The target is the rRNA 2'-O-methyltransferase fibrillarin, represented by this sequence: MLIGMVDVIFADVAQPDQSRIVALNAHNFLKNGGHFVISIKANCIDSTAAPEAVFASEVKKMQQENMKPQEQLTLEPYERDHAVVVGIYRYGETRGRW

The starting binder is an antibody Fv: VH: QVQLVQSGAEVKKPGASVKVSCKAFGYPLLAMVLHWVRQAPGQGLEWVGWIIAILRKTRYAQKFQGRVTMTRDTSISTAYMELSRLRSDDTAVYYCARARGDGPRSRGSWGQGTMVTVSS VL: DIQMTQSPSSVSASVGDRVTIACQASQYVSNYLNWYQQRPGKAPQLLIYKASNLESGVPSRFSGSGSGTDFTLTINSLQPEDFATYYCQQIYAKTATFGGGTKLEIK

Computed backbone of the complex, before any changes:
Amino acid sequence: MLIGMVDVIFADVAQPDQSRIVALNAHNFLKNGGHFVISIKANCIDSTAAPEAVFASEVKKMQQENMKPQEQLTLEPYERDHAVVVGIYRYGETRGRW
Amino acid sequence: QVQLVQSGAEVKKPGASVKVSCKAFGYPLLAMVLHWVRQAPGQGLEWVGWIIAILRKTRYAQKFQGRVTMTRDTSISTAYMELSRLRSDDTAVYYCARARGDGPRSRGSWGQGTMVTVSS
Amino acid sequence: DIQMTQSPSSVSASVGDRVTIACQASQYVSNYLNWYQQRPGKAPQLLIYKASNLESGVPSRFSGSGSGTDFTLTINSLQPEDFATYYCQQIYAKTATFGGGTKLEIK
């Protein structure tokens, strides 16, 4: 239903490739300089790794996709092994200048 | 700087409902855990409940169970607390408050409060 | 719900004094305890989170200690702006709860 560019996108569905999916949606719908908010539930991404390692890996994936994470917060004590990453999306600026 | 701006004072009759809003500025609402806290005149702080905004997950104090609903609207960066079947002892200032996260830039912050007066 | 008991309910002190406020939980709350300051007519403000961490911008004369069920807020070298009511809050359980408050008055 959304047709225009938006100020904020978010993902609250944990899955192994969510950082890539959010980045793709940001490219298509998020204003340059808009915010993203990603919920990361470690066990849904990689149940064999320590939660902190999963969080760090997802942050690195975001950085590779023109997403600039600004803050990572656990949801402790409200939810275990669950983090929220907040950041800004910037594209074209760093690669398209001549 | 994070800022939480609440809706204006309300005067209600017993049996009515009130819906207090809390608009977030400078930080995405969805990244917050928001507490709702009230304070009757001359009294201490009383916890009403919290919402994990991104998950829409809530918990309420037992005394408010069945009378309170906490929601949020991401399109206008606003959280809400609705309290139904109001009584005179619901007269209080109602605050929204962002829980302190564990990140280095996280901050706990409070709205300015919303006075709700329930009188016949 | 976990009951939070603050003591004393009020305290009178002079500028420069050291003031200690206690907070006791009815059940184990780990270090998930916050301290708030509320000046007259103002919204509360976070002072201490997770028992002992100072919130950004809070003066170093404030400190928190404790874990489990027994917690303490200490104000070293009390200043005139420290006139306020202080509340503890546990956030360990699924429901949070506040202590009854401690009113700090200047002599």

The site combines a stretch of β-sheet, bearing the hydrophobic F10, V37, L73 and V86, with a loop running from L75 to E79, where two acidic residues flank P77 and Y78. Antibody residues are always marked heavy or light, unmarked residues belong to fibrillarin, and numbering is sequential along each chain. Nothing here is measured: every structure and outcome is computed. Each round is compared with the reference, the best design up to that point.

In round 1, heavy D102G is predicted to bind worse than the starting reference. The aspartate, in CDR-H3, rests against T74 and hydrogen-bonds to its side chain and backbone. Glycine has no side chain to do this, though its placement is too uncertain to show what happens instead.

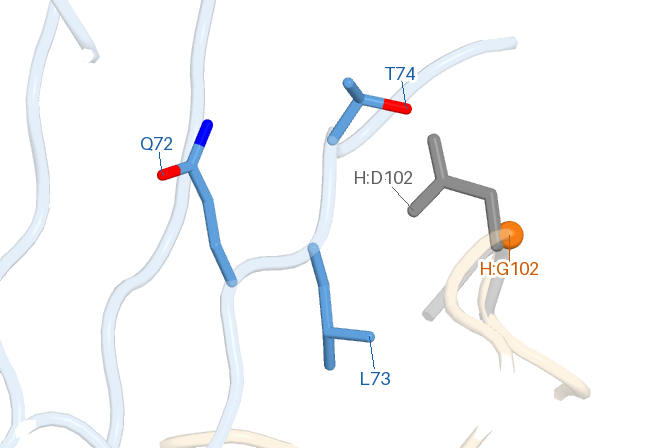
Heavy D102G near Q72, L73 and T74, with the old side chain gray, the new residue orange and the target's residues blue. These views use one predicted model apiece and draw its polar contacts as dashes; only those that persist from model to model count as bonds in the text.

In round 2, the calculations indicate that heavy G101L/D102N favors complex formation. Where glycine only grazed L73, leucine lies against both L73 and Y78. The asparagine bonds to T74 through both a backbone pairing and a side-chain hydrogen bond, and also reaches the backbone of E76.

Added hydrophobic burial and hydrogen bonding plausibly outweigh a lost contact between heavy I52 and L75, but this round cannot divide the credit. Both mutations enter the reference.

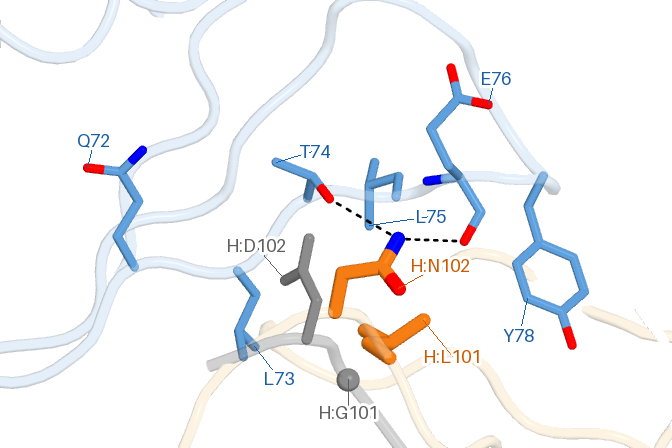
Heavy G101L/D102N beside Q72 through E76 and Y78.

When heavy I52D is introduced in round 3, the predicted verdict is severe impairment. This CDR-H2 isoleucine sits against Y78 and E79. Aspartate gives up that packing and brings its negative charge close to E79, so repulsion probably compounds the loss. Nearby, heavy I54 trades V37 and S39 for V84.

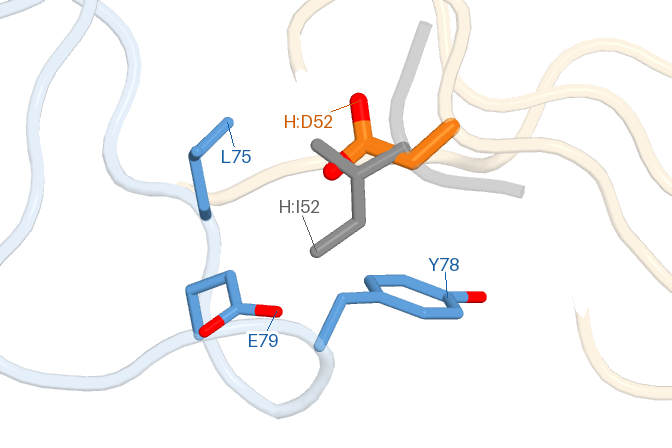
Heavy I52D with L75, Y78 and E79.

Given heavy L55Y in round 4, the antibody is expected to bind about as well as before. The CDR-H2 leucine touches E79 and H82. Tyrosine keeps these partners, extends to S39, K41 and L75, and hydrogen-bonds to H82, while heavy I54 loses V37. The wider footprint brings no clear benefit, and leucine stays.

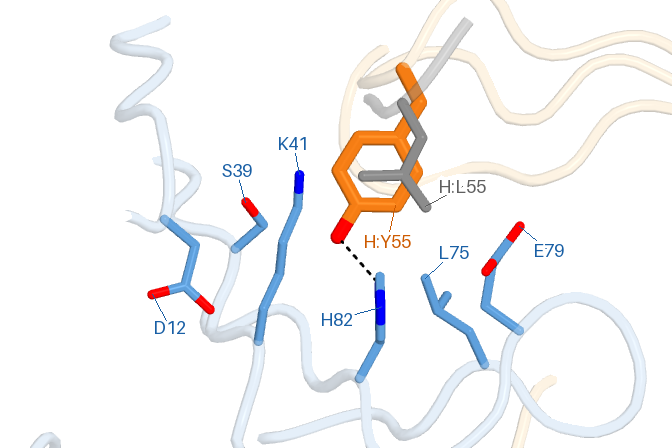
Heavy L55Y among S39, K41, L75, E79 and H82.

Against the reference, light Y92S is predicted to bind better in round 5. The CDR-L3 tyrosine has no persistent contact with the target, and serine only brushes P77. The neighboring light I91, however, now reaches Y78, which suggests that the smaller residue helps indirectly by letting the loop settle. The mutation is carried forward.

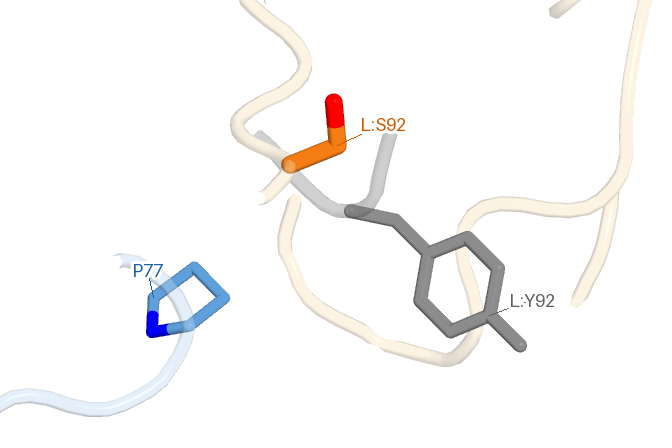
Light Y92S beside P77.

In round 6, heavy L55N/light A93S is calculated to disfavor the complex. Asparagine exchanges the leucine's contact with H82 for a hydrogen bond to E79, and heavy I54 shifts from V37 to F10 and V84. Light residue 93, in CDR-L3, skims P77 and Y78 as either alanine or serine. The lost packing may be responsible, but neither mutation is tested alone.

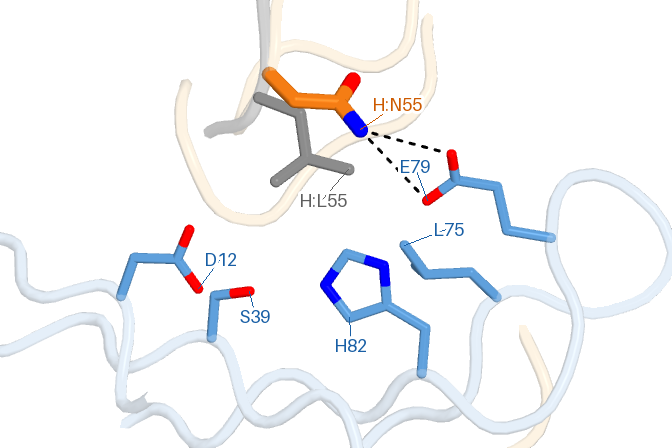
Heavy L55N with D12, S39, L75, E79 and H82.

With heavy N102H/G103M in round 7, the forecast for binding is a large impairment. Histidine finds no stable partner, and the asparagine's hydrogen bonds to T74 and E76 disappear. Methionine leans on L73, which glycine scarcely reached. That added contact seems a poor exchange for the polar anchor, although replacing a flexible glycine could itself distort CDR-H3.

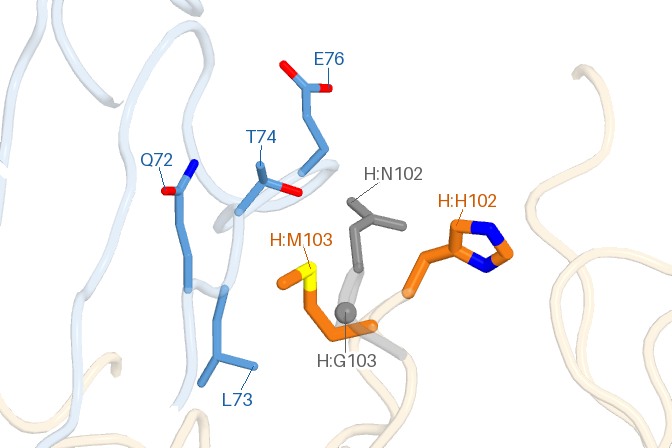
Heavy N102H/G103M alongside Q72, L73, T74 and E76.

An antibody given light Y32F in round 8 is expected to bind much the same. The CDR-L1 tyrosine lies on P77 and hydrogen-bonds to E76, whereas phenylalanine simply rests against both. With the ring retained, the hydroxyl appears dispensable. The reference keeps tyrosine.

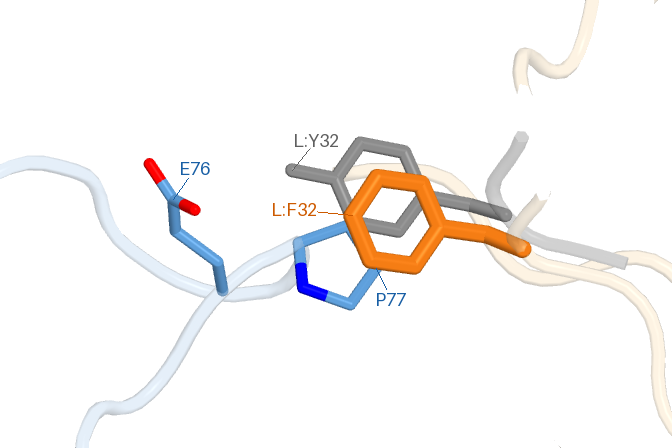
Light Y32F next to E76 and P77.

In round 9, heavy R105K is modelled as binding worse than the reference. Either residue at this CDR-H3 position hydrogen-bonds to the backbone of Q70, and lysine adds contact with E71. Since the positive charge is also preserved, the contacts leave the decline unexplained.

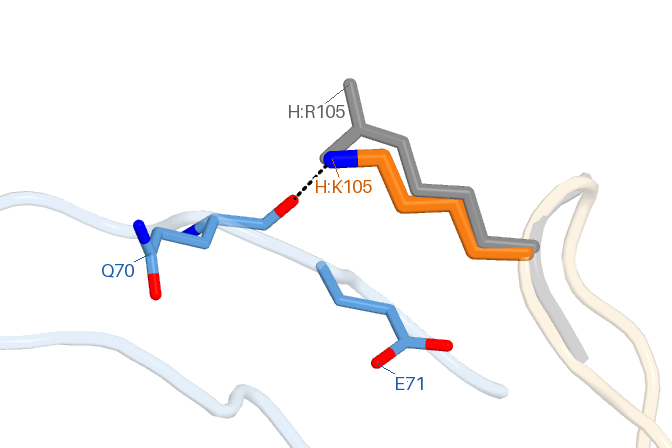
Heavy R105K with Q70 and E71.

The calculations for round 10 indicate that heavy L101V/N102D works against complex formation. The shorter valine holds Y78 but no longer reaches L73. Aspartate retains the backbone pairing with T74, yet loses the bonds to that residue's side chain and to the E76 backbone. Either loss could contribute.

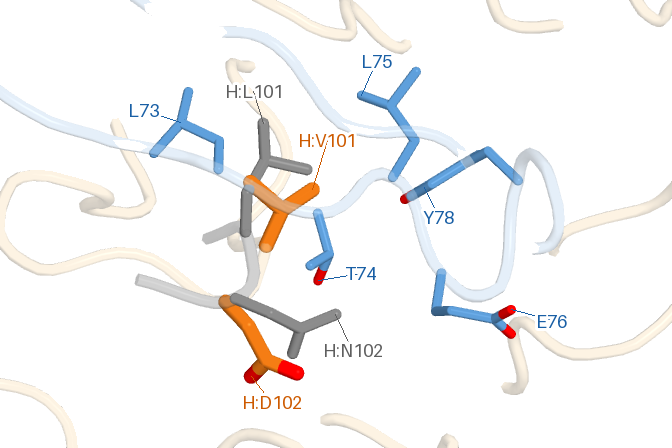
Heavy L101V/N102D beside L73 through E76 and Y78.

If heavy H35S/L55N is introduced, as in round 11, the computed result is impaired binding. Heavy H35, in CDR-H1, both presses against Y78 and hydrogen-bonds to it, while serine makes no lasting contact. The asparagine again swaps H82 for E79. Loosening the enclosure of Y78 is a plausible cost, but it cannot be separated from the effect of heavy L55N.

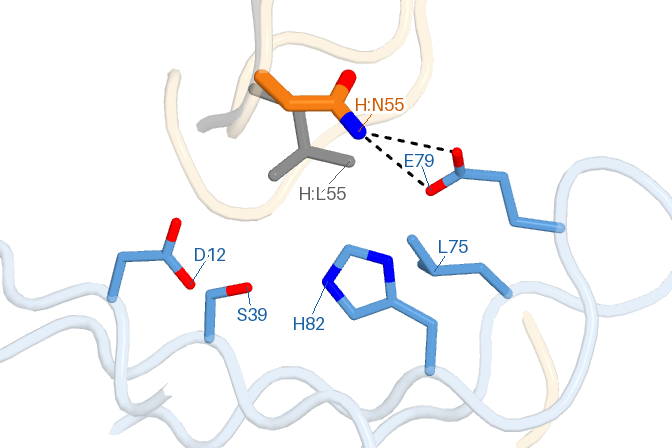
Heavy L55N amid D12, S39, L75, E79 and H82.

Given light I91E in round 12, the antibody is predicted to bind less well. The CDR-L3 isoleucine covers P77 and Y78. Glutamate replaces this packing with a hydrogen bond to Y78, and heavy N102 loses its bond to the E76 backbone. A carboxylate is probably costly to bury against these rings, especially beside an already acidic loop.

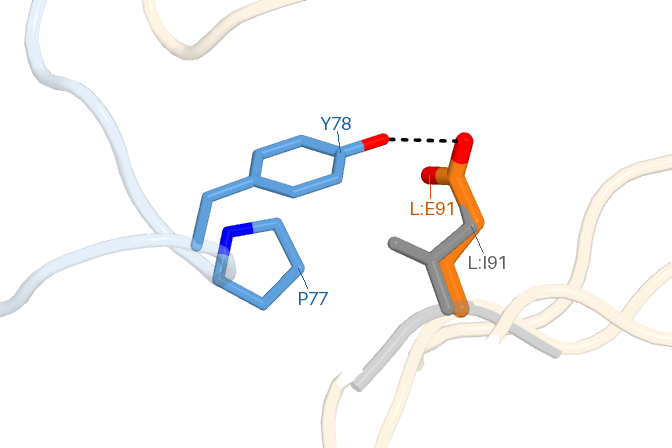
Light I91E facing P77 and Y78.

Relative to the reference, heavy L101K has weaker predicted binding in round 13. Lysine still lies along L73 but leaves Y78, and the adjacent heavy N102 loses its hydrogen bonds to T74 and E76. New contacts between heavy R105 and E71 do not make up the difference. Leucine may therefore both fill a hydrophobic space and hold its neighbor in position.

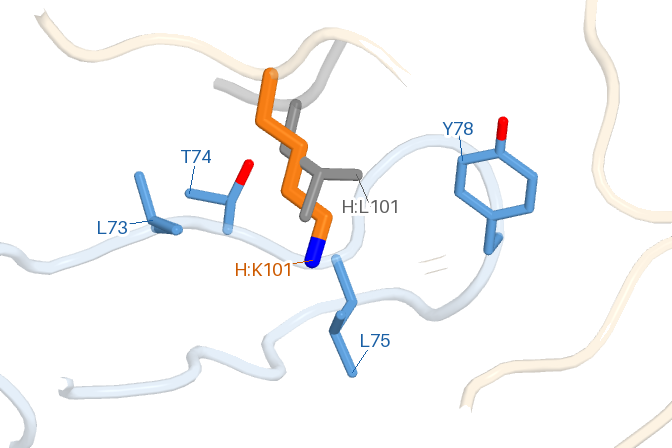
Heavy L101K with L73, T74, L75 and Y78.

In round 14, the calculations show heavy N102D disfavoring the complex. Restoring the starting aspartate removes the hydrogen bonds to T74 and E76, leaving only glancing contact from Q72 to T74. This single mutation isolates the value of asparagine when heavy L101 is present. A likely reason is that its neutral amide can donate hydrogen bonds as well as accept them, which a carboxylate cannot.

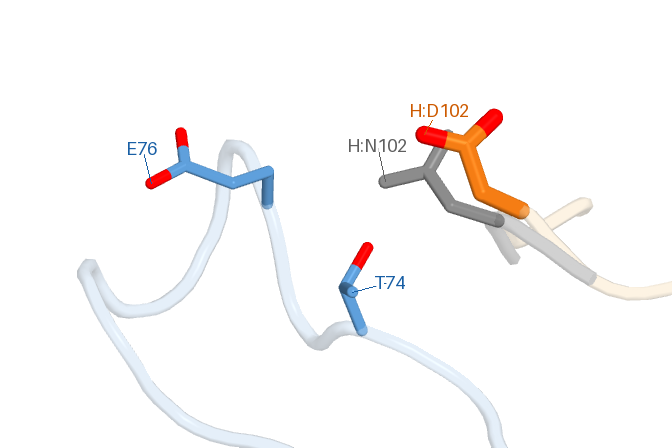
Heavy N102D near T74 and E76.

When light I91V is introduced in round 15, the predicted verdict is impairment. Valine touches P77 and Y78 as isoleucine does, but the bond from heavy N102 to the E76 backbone is lost, just as with glutamate. Isoleucine's extra nonpolar bulk may help seat the target loop against CDR-H3.

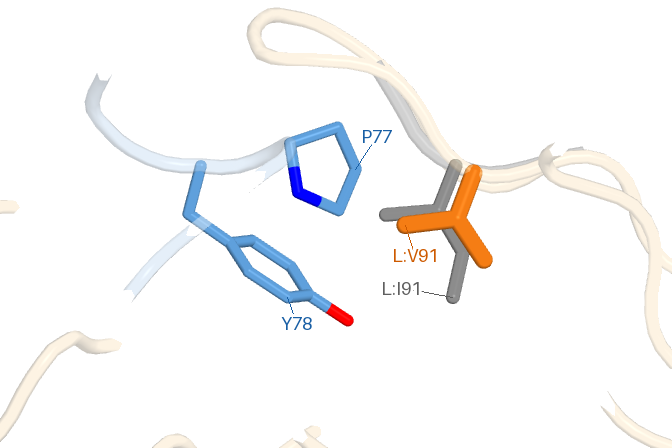
Light I91V against P77 and Y78.

The best design carries heavy G101L/D102N and light Y92S. It is predicted to bind far better than the start, and its interface is modelled with moderate confidence.

Its sequence is: VH: QVQLVQSGAEVKKPGASVKVSCKAFGYPLLAMVLHWVRQAPGQGLEWVGWIIAILRKTRYAQKFQGRVTMTRDTSISTAYMELSRLRSDDTAVYYCARARLNGPRSRGSWGQGTMVTVSS VL: DIQMTQSPSSVSASVGDRVTIACQASQYVSNYLNWYQQRPGKAPQLLIYKASNLESGVPSRFSGSGSGTDFTLTINSLQPEDFATYYCQQISAKTATFGGGTKLEIK

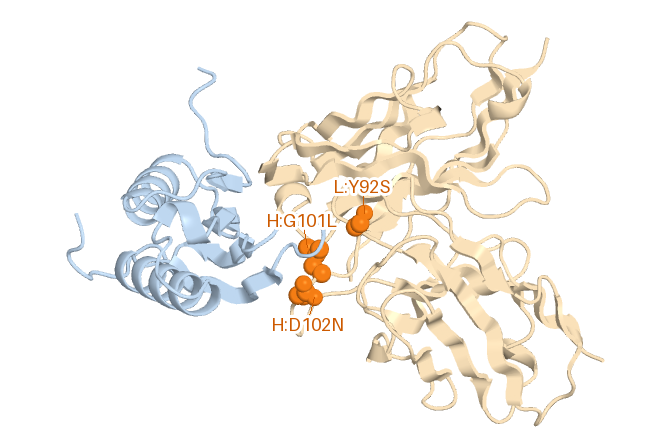
The whole final complex, with fibrillarin pale blue, the antibody pale orange and the side chains that differ from the start as orange spheres.

The predictions favor a binder that surrounds P77 and Y78 with well-fitted, largely nonpolar side chains. Leucine at heavy 101 spans L73 and Y78, while isoleucines at heavy 52 and light 91 close around the loop, joined by heavy V33, heavy H35 and heavy W50. Either tyrosine or phenylalanine serves at light 32, and the small serine is preferred to tyrosine at light 92. On the sheet, heavy P28, heavy L30 and heavy I54 cover the patch around V37, though no round varies them.

The favored polar anchors are asparagine at heavy 102, for T74 and the E76 backbone, and arginine at heavy 105, for the Q70 backbone. Heavy 55 accepts leucine or tyrosine against H82. The predictions argue against acidic residues facing the target loop, above all at heavy 52 beside E79, and against lysine at heavy 101 or a shorter side chain at light 91. Added contacts alone are no assurance of a gain, particularly when existing packing or hydrogen bonds are given up to make them.